Scientist: The target is an M15 family metallopeptidase from Betaproteobacteria, or possibly one domain of it.

Target sequence: MAARELRRQRPGFQLRVFDALRPGRVQRVLWDIVKDTPQRIYVADPARGSIHSFGMAVDLSVEDDGGRELNMGTGFDDFTELAQPQRESELQRTGRLSEAQLANRLLLRHCMSQAGFSGIATEWWHFEAADRDWVRAHMLLIE

Starting minibinder, 63 residues: SKQETFDKATLLYASALLTAKNRKEKRRMLEEADDFAERQRKNLEDPQFKVMKRVIDFFLELL

Predicted starting complex, target first:
Amino acid sequence: MAARELRRQRPGFQLRVFDALRPGRVQRVLWDIVKDTPQRIYVADPARGSIHSFGMAVDLSVEDDGGRELNMGTGFDDFTELAQPQRESELQRTGRLSEAQLANRLLLRHCMSQAGFSGIATEWWHFEAADRDWVRAHMLLIE
Amino acid sequence: SKQETFDKATLLYASALLTAKNRKEKRRMLEEADDFAERQRKNLEDPQFKVMKRVIDFFLELL
């Protein structure tokens, strides 16, 4: 549904997945790197389980018909306010995010919503296949 | 049991993403996971299998 919708909207464009399933053991390595830093808020505690470790999250962007990533305003894993969907209206109003950059993010968001995925407020690239609390309660953590 | 059946679907999905050596093998493994999950979803109408199928279908569409 997502890739099909993208091709319908923009013939020749493709989804590009940066990250998807992240086993719990890999999540622990990431956590150990960041747990004593301010960046820990972007990395889930492995004891609770990242949605990636349940196989229910994808990090992705869009490539044009030449295989070039669309300009999203930031790169993948840019953990600044510029990357946050919740800040997009303010960022556009103040000129920090262009209309074209926002349109590219909205294209991705639209396509993913057609596949039943939902974005999150803090990372434009991150999408989840179901409510994260429900995922943690009902799906299997993959170690 | 239902839990054992769900665990198998999860392992098929995870194996496809973590162990497939190339695009063709990944497609084949995801198709196996899809067939298994679809049979269970129809029989149980269970939200776990519905969501599992959602992620499997997403990746198959990319391949």
């Amino acid at each position: 549904m997502a890739a099909r919708e993208l091709r319908r909207q923009r013939p020749g464009f493709q989804l590009r997945v940066f990250d998807a399933l992240r086993p719990g053991r890999v999540q622990r390595v990431l956590w150990d790197i960041v747990k004593d830093t301010p960046q820990r808020i972007y990395v889930a505690d492995p004891a609770r389980g990242s949605i990636h470790s349940f196989g229910m999250a994808v990090d992705l962007s869009v490539e044009d018909d030449g295989g070039r990533e669309l300009n999203m305003g930031t790169g993948f894993d840019d953990f600044t306010e510029l990357a946050q969907p919740q800040r997009e209206s303010e960022l556009q109003r103040t000129g920090r995010l262009s209309e074209a950059q926002l349109a590219n993010r909205l294209l991705l968001r639209h396509c993913m919503s057609q596949a039943g995925f939902s974005g999150i407020a803090t990372e434009w690239w991150h999408f989840e296949a179901a409510d994260r609390d429900w995922v943690r309660a009902h799906m299997l953590l993959i170690e | 049991s239902k839990q054992e059946t769900f665990d198998k679907a999860t392992l098929l999905y995870a194996s496809a993403l973590l162990t497939a050596k190339n695009r063709k093998e990944k497609r084949r493994m995801l198709e196996e996971a899809d067939d298994f999950a679809e049979r269970q979803r129809k029989n149980l109408e269970d939200p776990q299998f519905k969501v599992m199928k959602r992620v499997i279908d997403f990746f198959l569409e990319l391949l």

Where is the site?

Colleague: It spans the target's first residues, strand residues such as V17 and V58, and loops around L21, G55, F117 and L140. The binder meets it with helices 1 and 3. All structures and effects here are computer predictions, so real binding could differ.

Scientist: With the starting design as the incumbent, what does E61D do to binding?

Colleague: Nothing notable is predicted. Binder E61, in helix 3, hydrogen-bonds to the target's M1, A2 and A3 backbone and forms a salt bridge with R4. Aspartate gives up the bridge but bonds to the M1, A3 and R4 backbone, which apparently suffices. The incumbent stays.

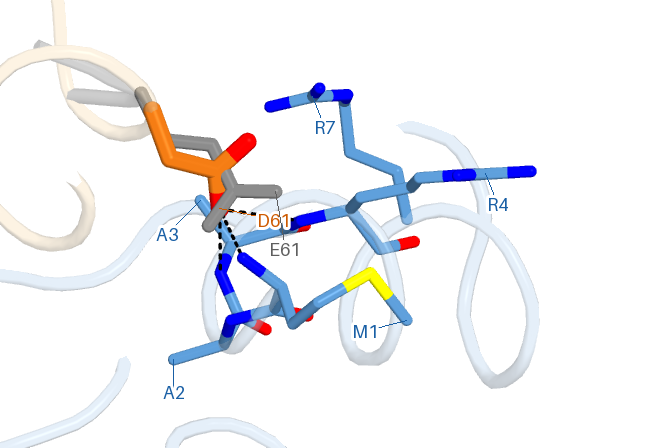
E61D near target M1, A2, A3, R4 and R7, with the old side chain gray, the new one orange and target residues blue. Only one of the repeated predictions is pictured each time, with dashes for its possible hydrogen bonds; the description keeps to bonds found in a majority of the models.

Scientist: Predict the consequence of L62A for target engagement.

Colleague: Probably weaker engagement. This leucine near the binder's end rests against target L15, whereas alanine only grazes A3. The lost hydrophobic contact likely explains it.

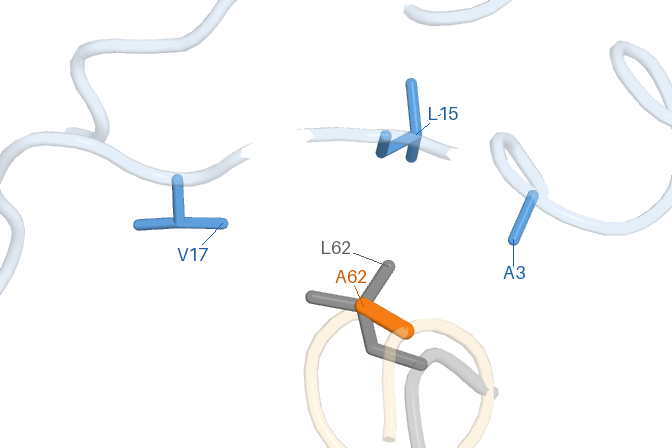
L62A with target A3, L15 and V17.

Scientist: How's binding affected by E61W?

Colleague: Very negatively, in the prediction. Tryptophan lies against target M1, A3 and R4, but makes neither the backbone hydrogen bonds nor the salt bridge. Binder R54 and V55 also lose contacts. Bulk seems a poor substitute for the acid.

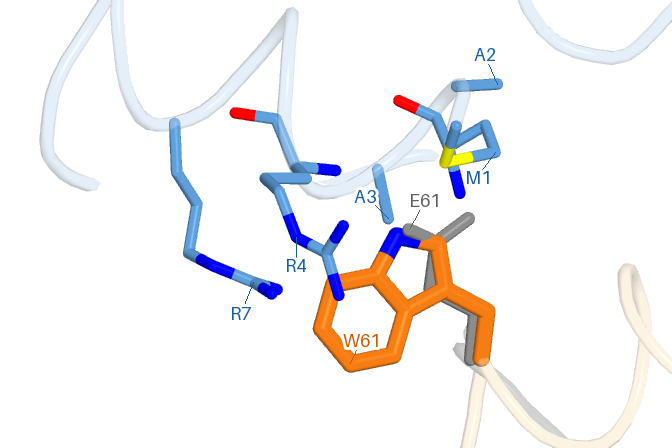
E61W with target M1, A2, A3, R4 and R7.

Scientist: What do F6L and F58H together do to binding?

Colleague: They're predicted to weaken it greatly, leaving no reliable placement for the binder. In the incumbent, F6 in helix 1 touches target M139, while F58 in helix 3 fills a hydrophobic pocket lined by target A2, L15, V17, V58, L60, M112 and F117. Polar histidine may suit that badly, but this variant can't separate the edits.

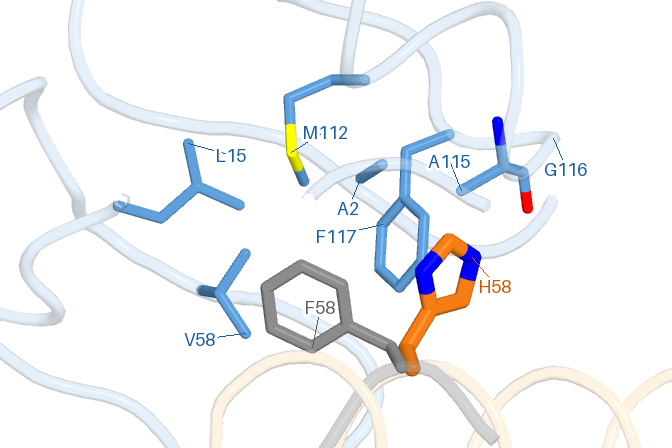
F58H, overlaid on the earlier design's pose, with target A2, L15, V58, M112, A115, G116 and F117.

Scientist: Predict the consequence of F58Y for engagement.

Colleague: Probably far weaker engagement, with no dependable bound structure. Tyrosine adds only a hydroxyl, so I infer that the pocket lacks room or a hydrogen-bonding partner for it.

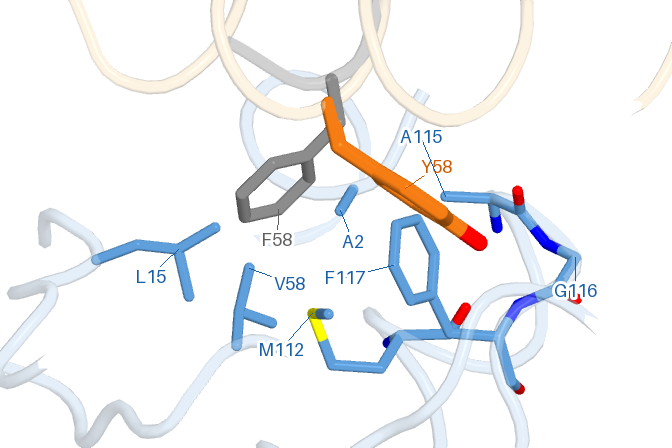
F58Y, overlaid on the earlier design's pose, with target A2, L15, V58, M112, A115, G116 and F117.

Scientist: How's binding affected by Y13F with E61D?

Colleague: It isn't, really, as modelled. Binder Y13, in helix 1, hydrogen-bonds to the target's G55 backbone; phenylalanine simply touches G55 and M56. The aspartate again bonds to backbone, and now pairs with target R7. Since E61D alone is neutral, the hydroxyl looks dispensable. Neither edit is kept.

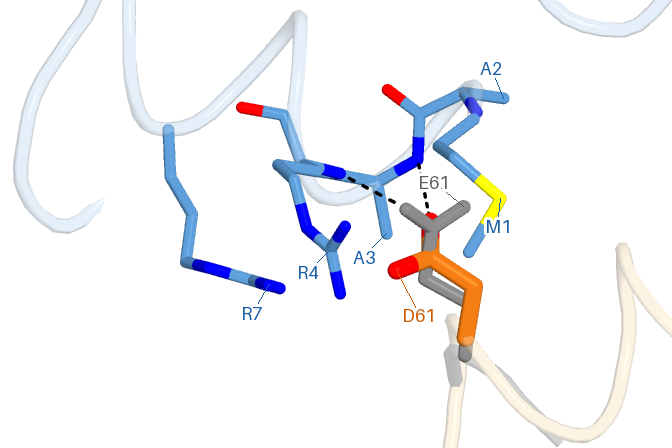
E61D with target M1, A2, A3, R4 and R7.

Scientist: What do A14V and R54L do to binding?

Colleague: They're expected to weaken it sharply, and the binder's position becomes uncertain. Its A14, in helix 1, sits against target I142. Its R54, in helix 3, lies along target A115, G116, F117 and A129, hydrogen-bonding to the A129 backbone. Valine might crowd its spot, and leucine's side chain can't make that bond. Either could be responsible.

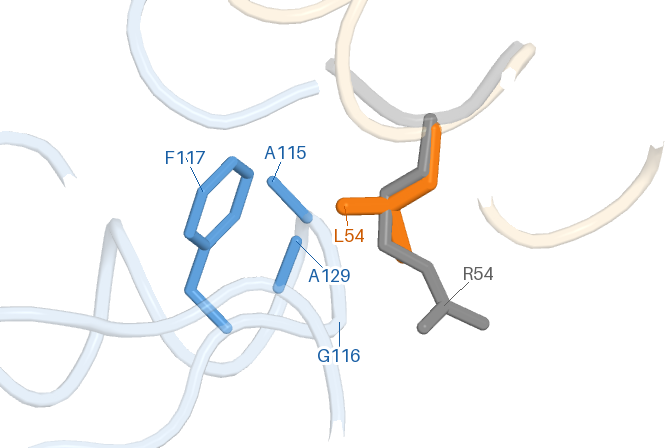
R54L, overlaid on the earlier design's pose, with target A115, G116, F117 and A129.

Scientist: Predict the consequence of F59Y with E61R.

Colleague: Probably much weaker engagement. Binder F59, in helix 3, touches target A20 and V58, while tyrosine keeps only A20. Arginine loses the glutamate's bonds and puts positive charge beside target R4. Repulsion is plausible, though both edits may contribute.

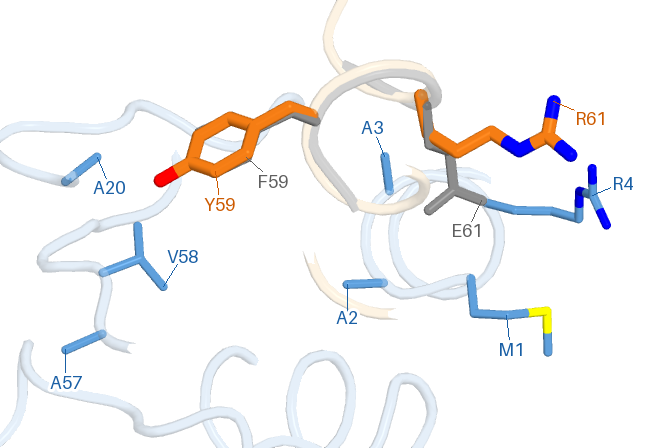
E61R and F59Y with target M1, A2, A3, R4, A20, A57 and V58.

Scientist: How's binding affected by R54H?

Colleague: Very negatively, with no convincing complex predicted. Histidine is shorter and mostly uncharged, so it probably can't reproduce the arginine's reach along the target surface to the A129 backbone.

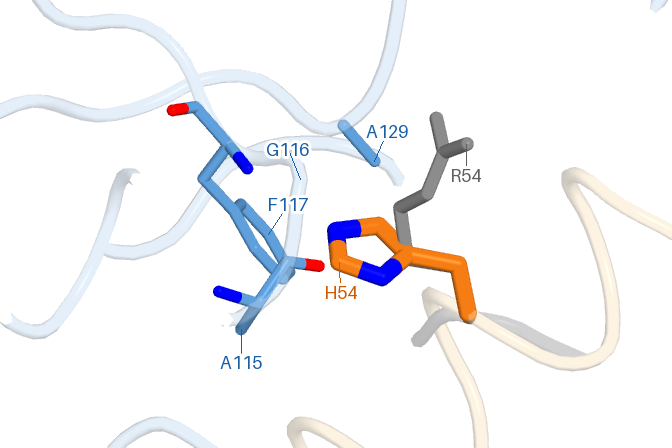
R54H, overlaid on the earlier design's pose, with target A115, G116, F117 and A129.

Scientist: What do F58L and E61Q do to binding?

Colleague: They're predicted to weaken it greatly, and no trustworthy arrangement emerges. Leucine may underfill the target's pocket, and glutamine removes the charge facing target R4. Their shares are unknown.

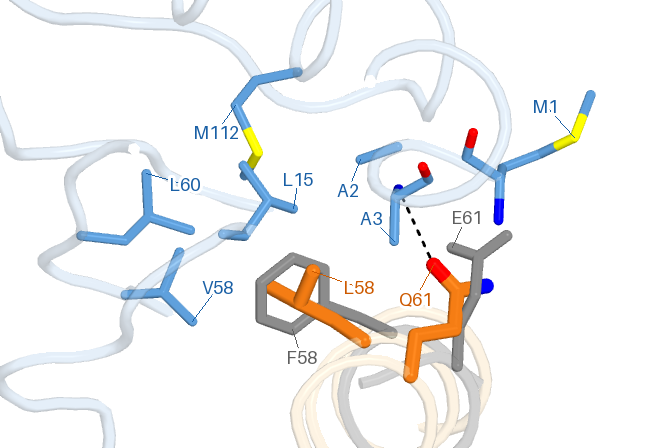
F58L and E61Q with target M1, A2, A3, L15, V58, L60 and M112.

Scientist: Predict the consequence of D7Q.

Colleague: Probably stronger engagement. In helix 1, aspartate scarcely reaches target L140. Glutamine settles against it, and binder F6 gains contact there too. A longer, uncharged side chain presumably suits that hydrophobic neighbor. This variant becomes the incumbent.

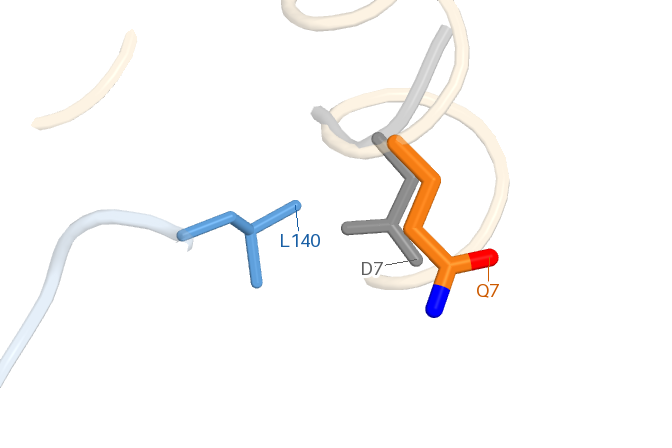
D7Q with target L140.

Scientist: How's binding affected by A14L?

Colleague: Very negatively, by the prediction. Leucine still touches target I142, and binder L11 gains L140, but binder F6 and Q7 lose L140 and T10 loses I142. The extra bulk seems to shift helix 1 out of its fit.

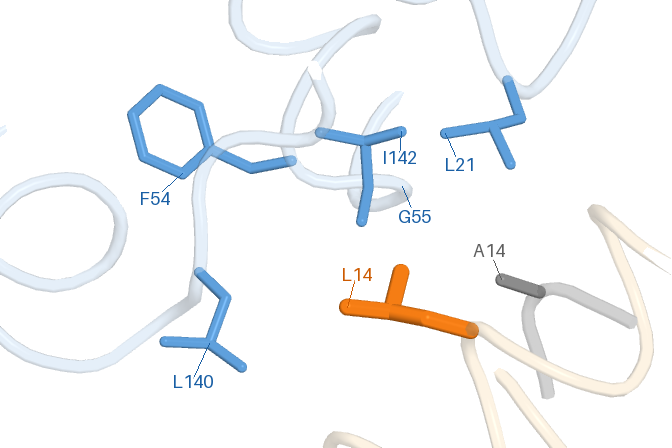
A14L with target L21, F54, G55, L140 and I142.

Scientist: What do T10Q and L18Q do to binding?

Colleague: They're predicted to strengthen it. Both lie in helix 1. Threonine touches target L140 and I142; glutamine keeps those, adds M139, and hydrogen-bonds to the F54 and L140 backbone. Binder Q18 retains leucine's contact with target L21 but loses P23. Binder Q3 also replaces Q48 in bonding to the target's H138 backbone. The new bonds may help, though the edits aren't separated. Both enter the incumbent.

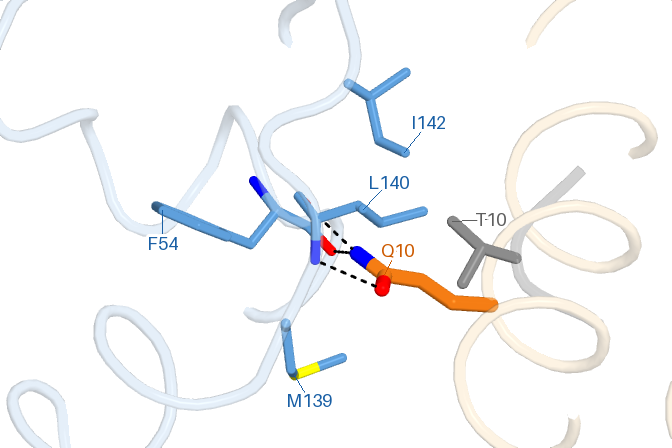
T10Q with target F54, M139, L140 and I142.

Scientist: Predict the consequence of Q10A.

Colleague: Probably weaker engagement. Alanine touches only target L140 and loses the backbone bonds, while binder Q3, F6 and Q7 also shed contacts. That supports a real role for Q10, which stays.

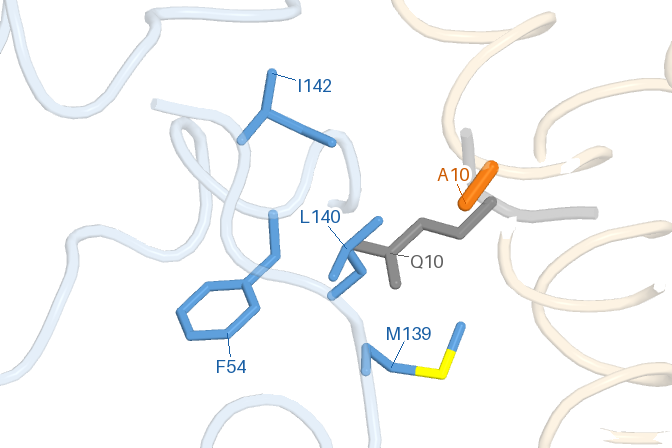
Q10A with target F54, M139, L140 and I142.

Scientist: How's binding affected by Y13V?

Colleague: Positively, as modelled. Valine gives up tyrosine's hydrogen bond and contact with target G55, and has no consistent target partner. Binder V51 and V55 lose contacts too, so the contacts don't explain the gain. This variant is the new incumbent.

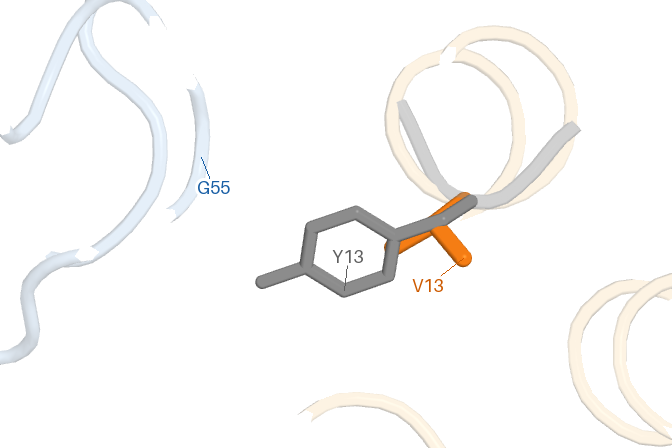
Y13V with target G55.

Scientist: What do Q10W and F58Y do to binding?

Colleague: They're expected to weaken it drastically, leaving the binder without a credible placement. Tryptophan replaces the glutamine that bonds to the target's F54 and L140 backbone, and tyrosine brings a hydroxyl to the hydrophobic pocket. F58Y alone has a similar effect earlier, so this says little about Q10W.

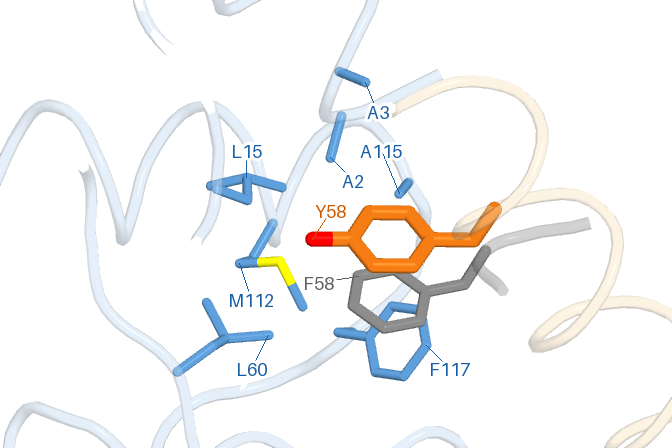
F58Y with target A2, A3, L15, L60, M112, A115 and F117.

Scientist: Predict the consequence of Q10W with L11H.

Colleague: Probably far weaker engagement. Tryptophan keeps the bond to target F54 and spreads over G55 and M56, but loses L140. Histidine also drops binder L11's contact with L140. Letting go of that leucine may be the cost, though neither edit is isolated.

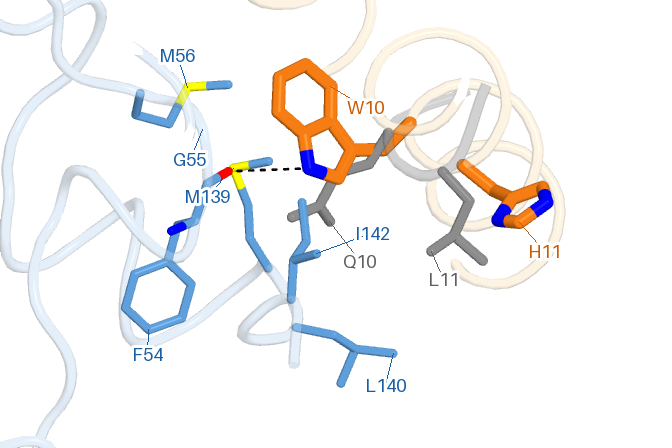
Q10W and L11H with target F54, G55, M56, M139, L140 and I142.

Scientist: How's binding affected by M52F?

Colleague: Very negatively, according to the prediction. In the incumbent, this helix 3 methionine only brushes target M139, whereas phenylalanine makes fuller contact. That doesn't account for the drop; perhaps the rigid ring fits poorly within the binder.

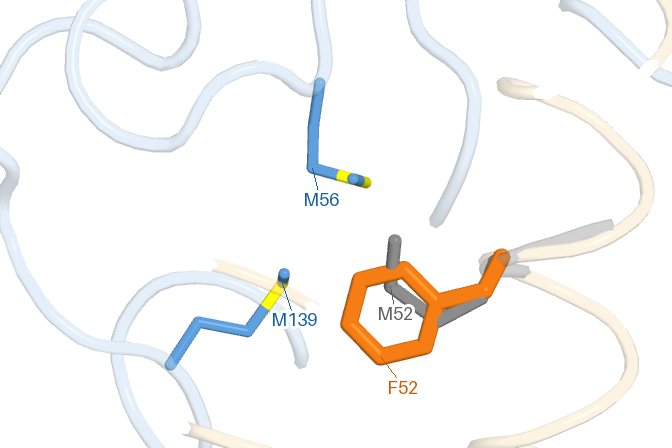
M52F with target M56 and M139.

Scientist: What does E61K do to binding?

Colleague: It's predicted to weaken it greatly. Lysine only skims target M1 and A3, losing the backbone bonds and the R4 salt bridge. Backbone NH groups and nearby arginines favor an acid, which could explain why only aspartate is tolerated as a replacement.

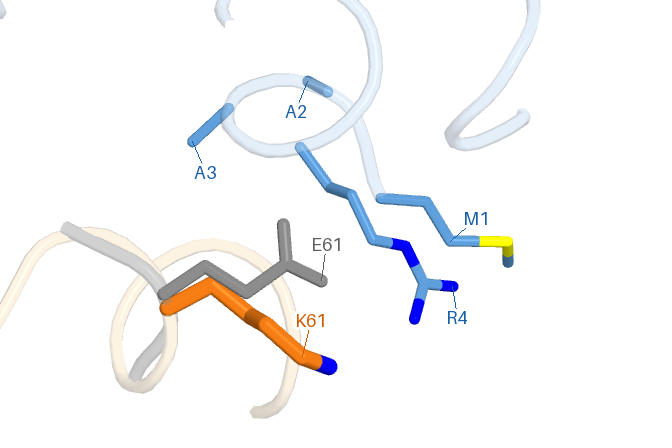
E61K with target M1, A2, A3 and R4.

Scientist: Which design comes out best overall?

Colleague: The incumbent carrying D7Q, T10Q, Y13V and L18Q, all in helix 1. It's predicted to bind far better than the start, with a confidently modelled interface.

Final sequence: SKQETFQKAQLLVASALQTAKNRKEKRRMLEEADDFAERQRKNLEDPQFKVMKRVIDFFLELL

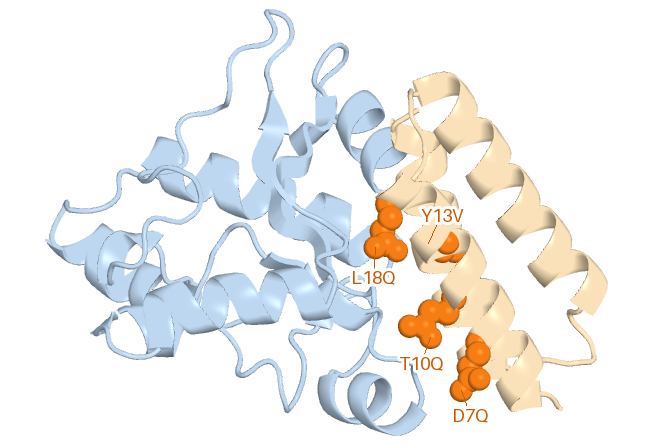
The whole final complex, with the target pale blue, the binder pale orange and side chains that differ from the start as orange spheres.

Scientist: So what does this target want from a binder?

Colleague: On binder helix 3, the predictions favor phenylalanine at 58 for the hydrophobic pocket, arginine at 54 to reach the target's A129 backbone, an acid at 61 against the target's first residues, and leucine at 62 against target L15.

On helix 1, they favor glutamine at 7 beside target L140, glutamine at 10 for backbone hydrogen bonds, and a small residue at 14 against target I142. Valine beats tyrosine at 13, for unclear reasons, while Q18 has no separate test.

They disfavor tyrosine at 58, histidine at 54, tryptophan or positive charge at 61, alanine at 10 or 62, and added bulk at 14 or 52, even where a larger side chain touches more of the target.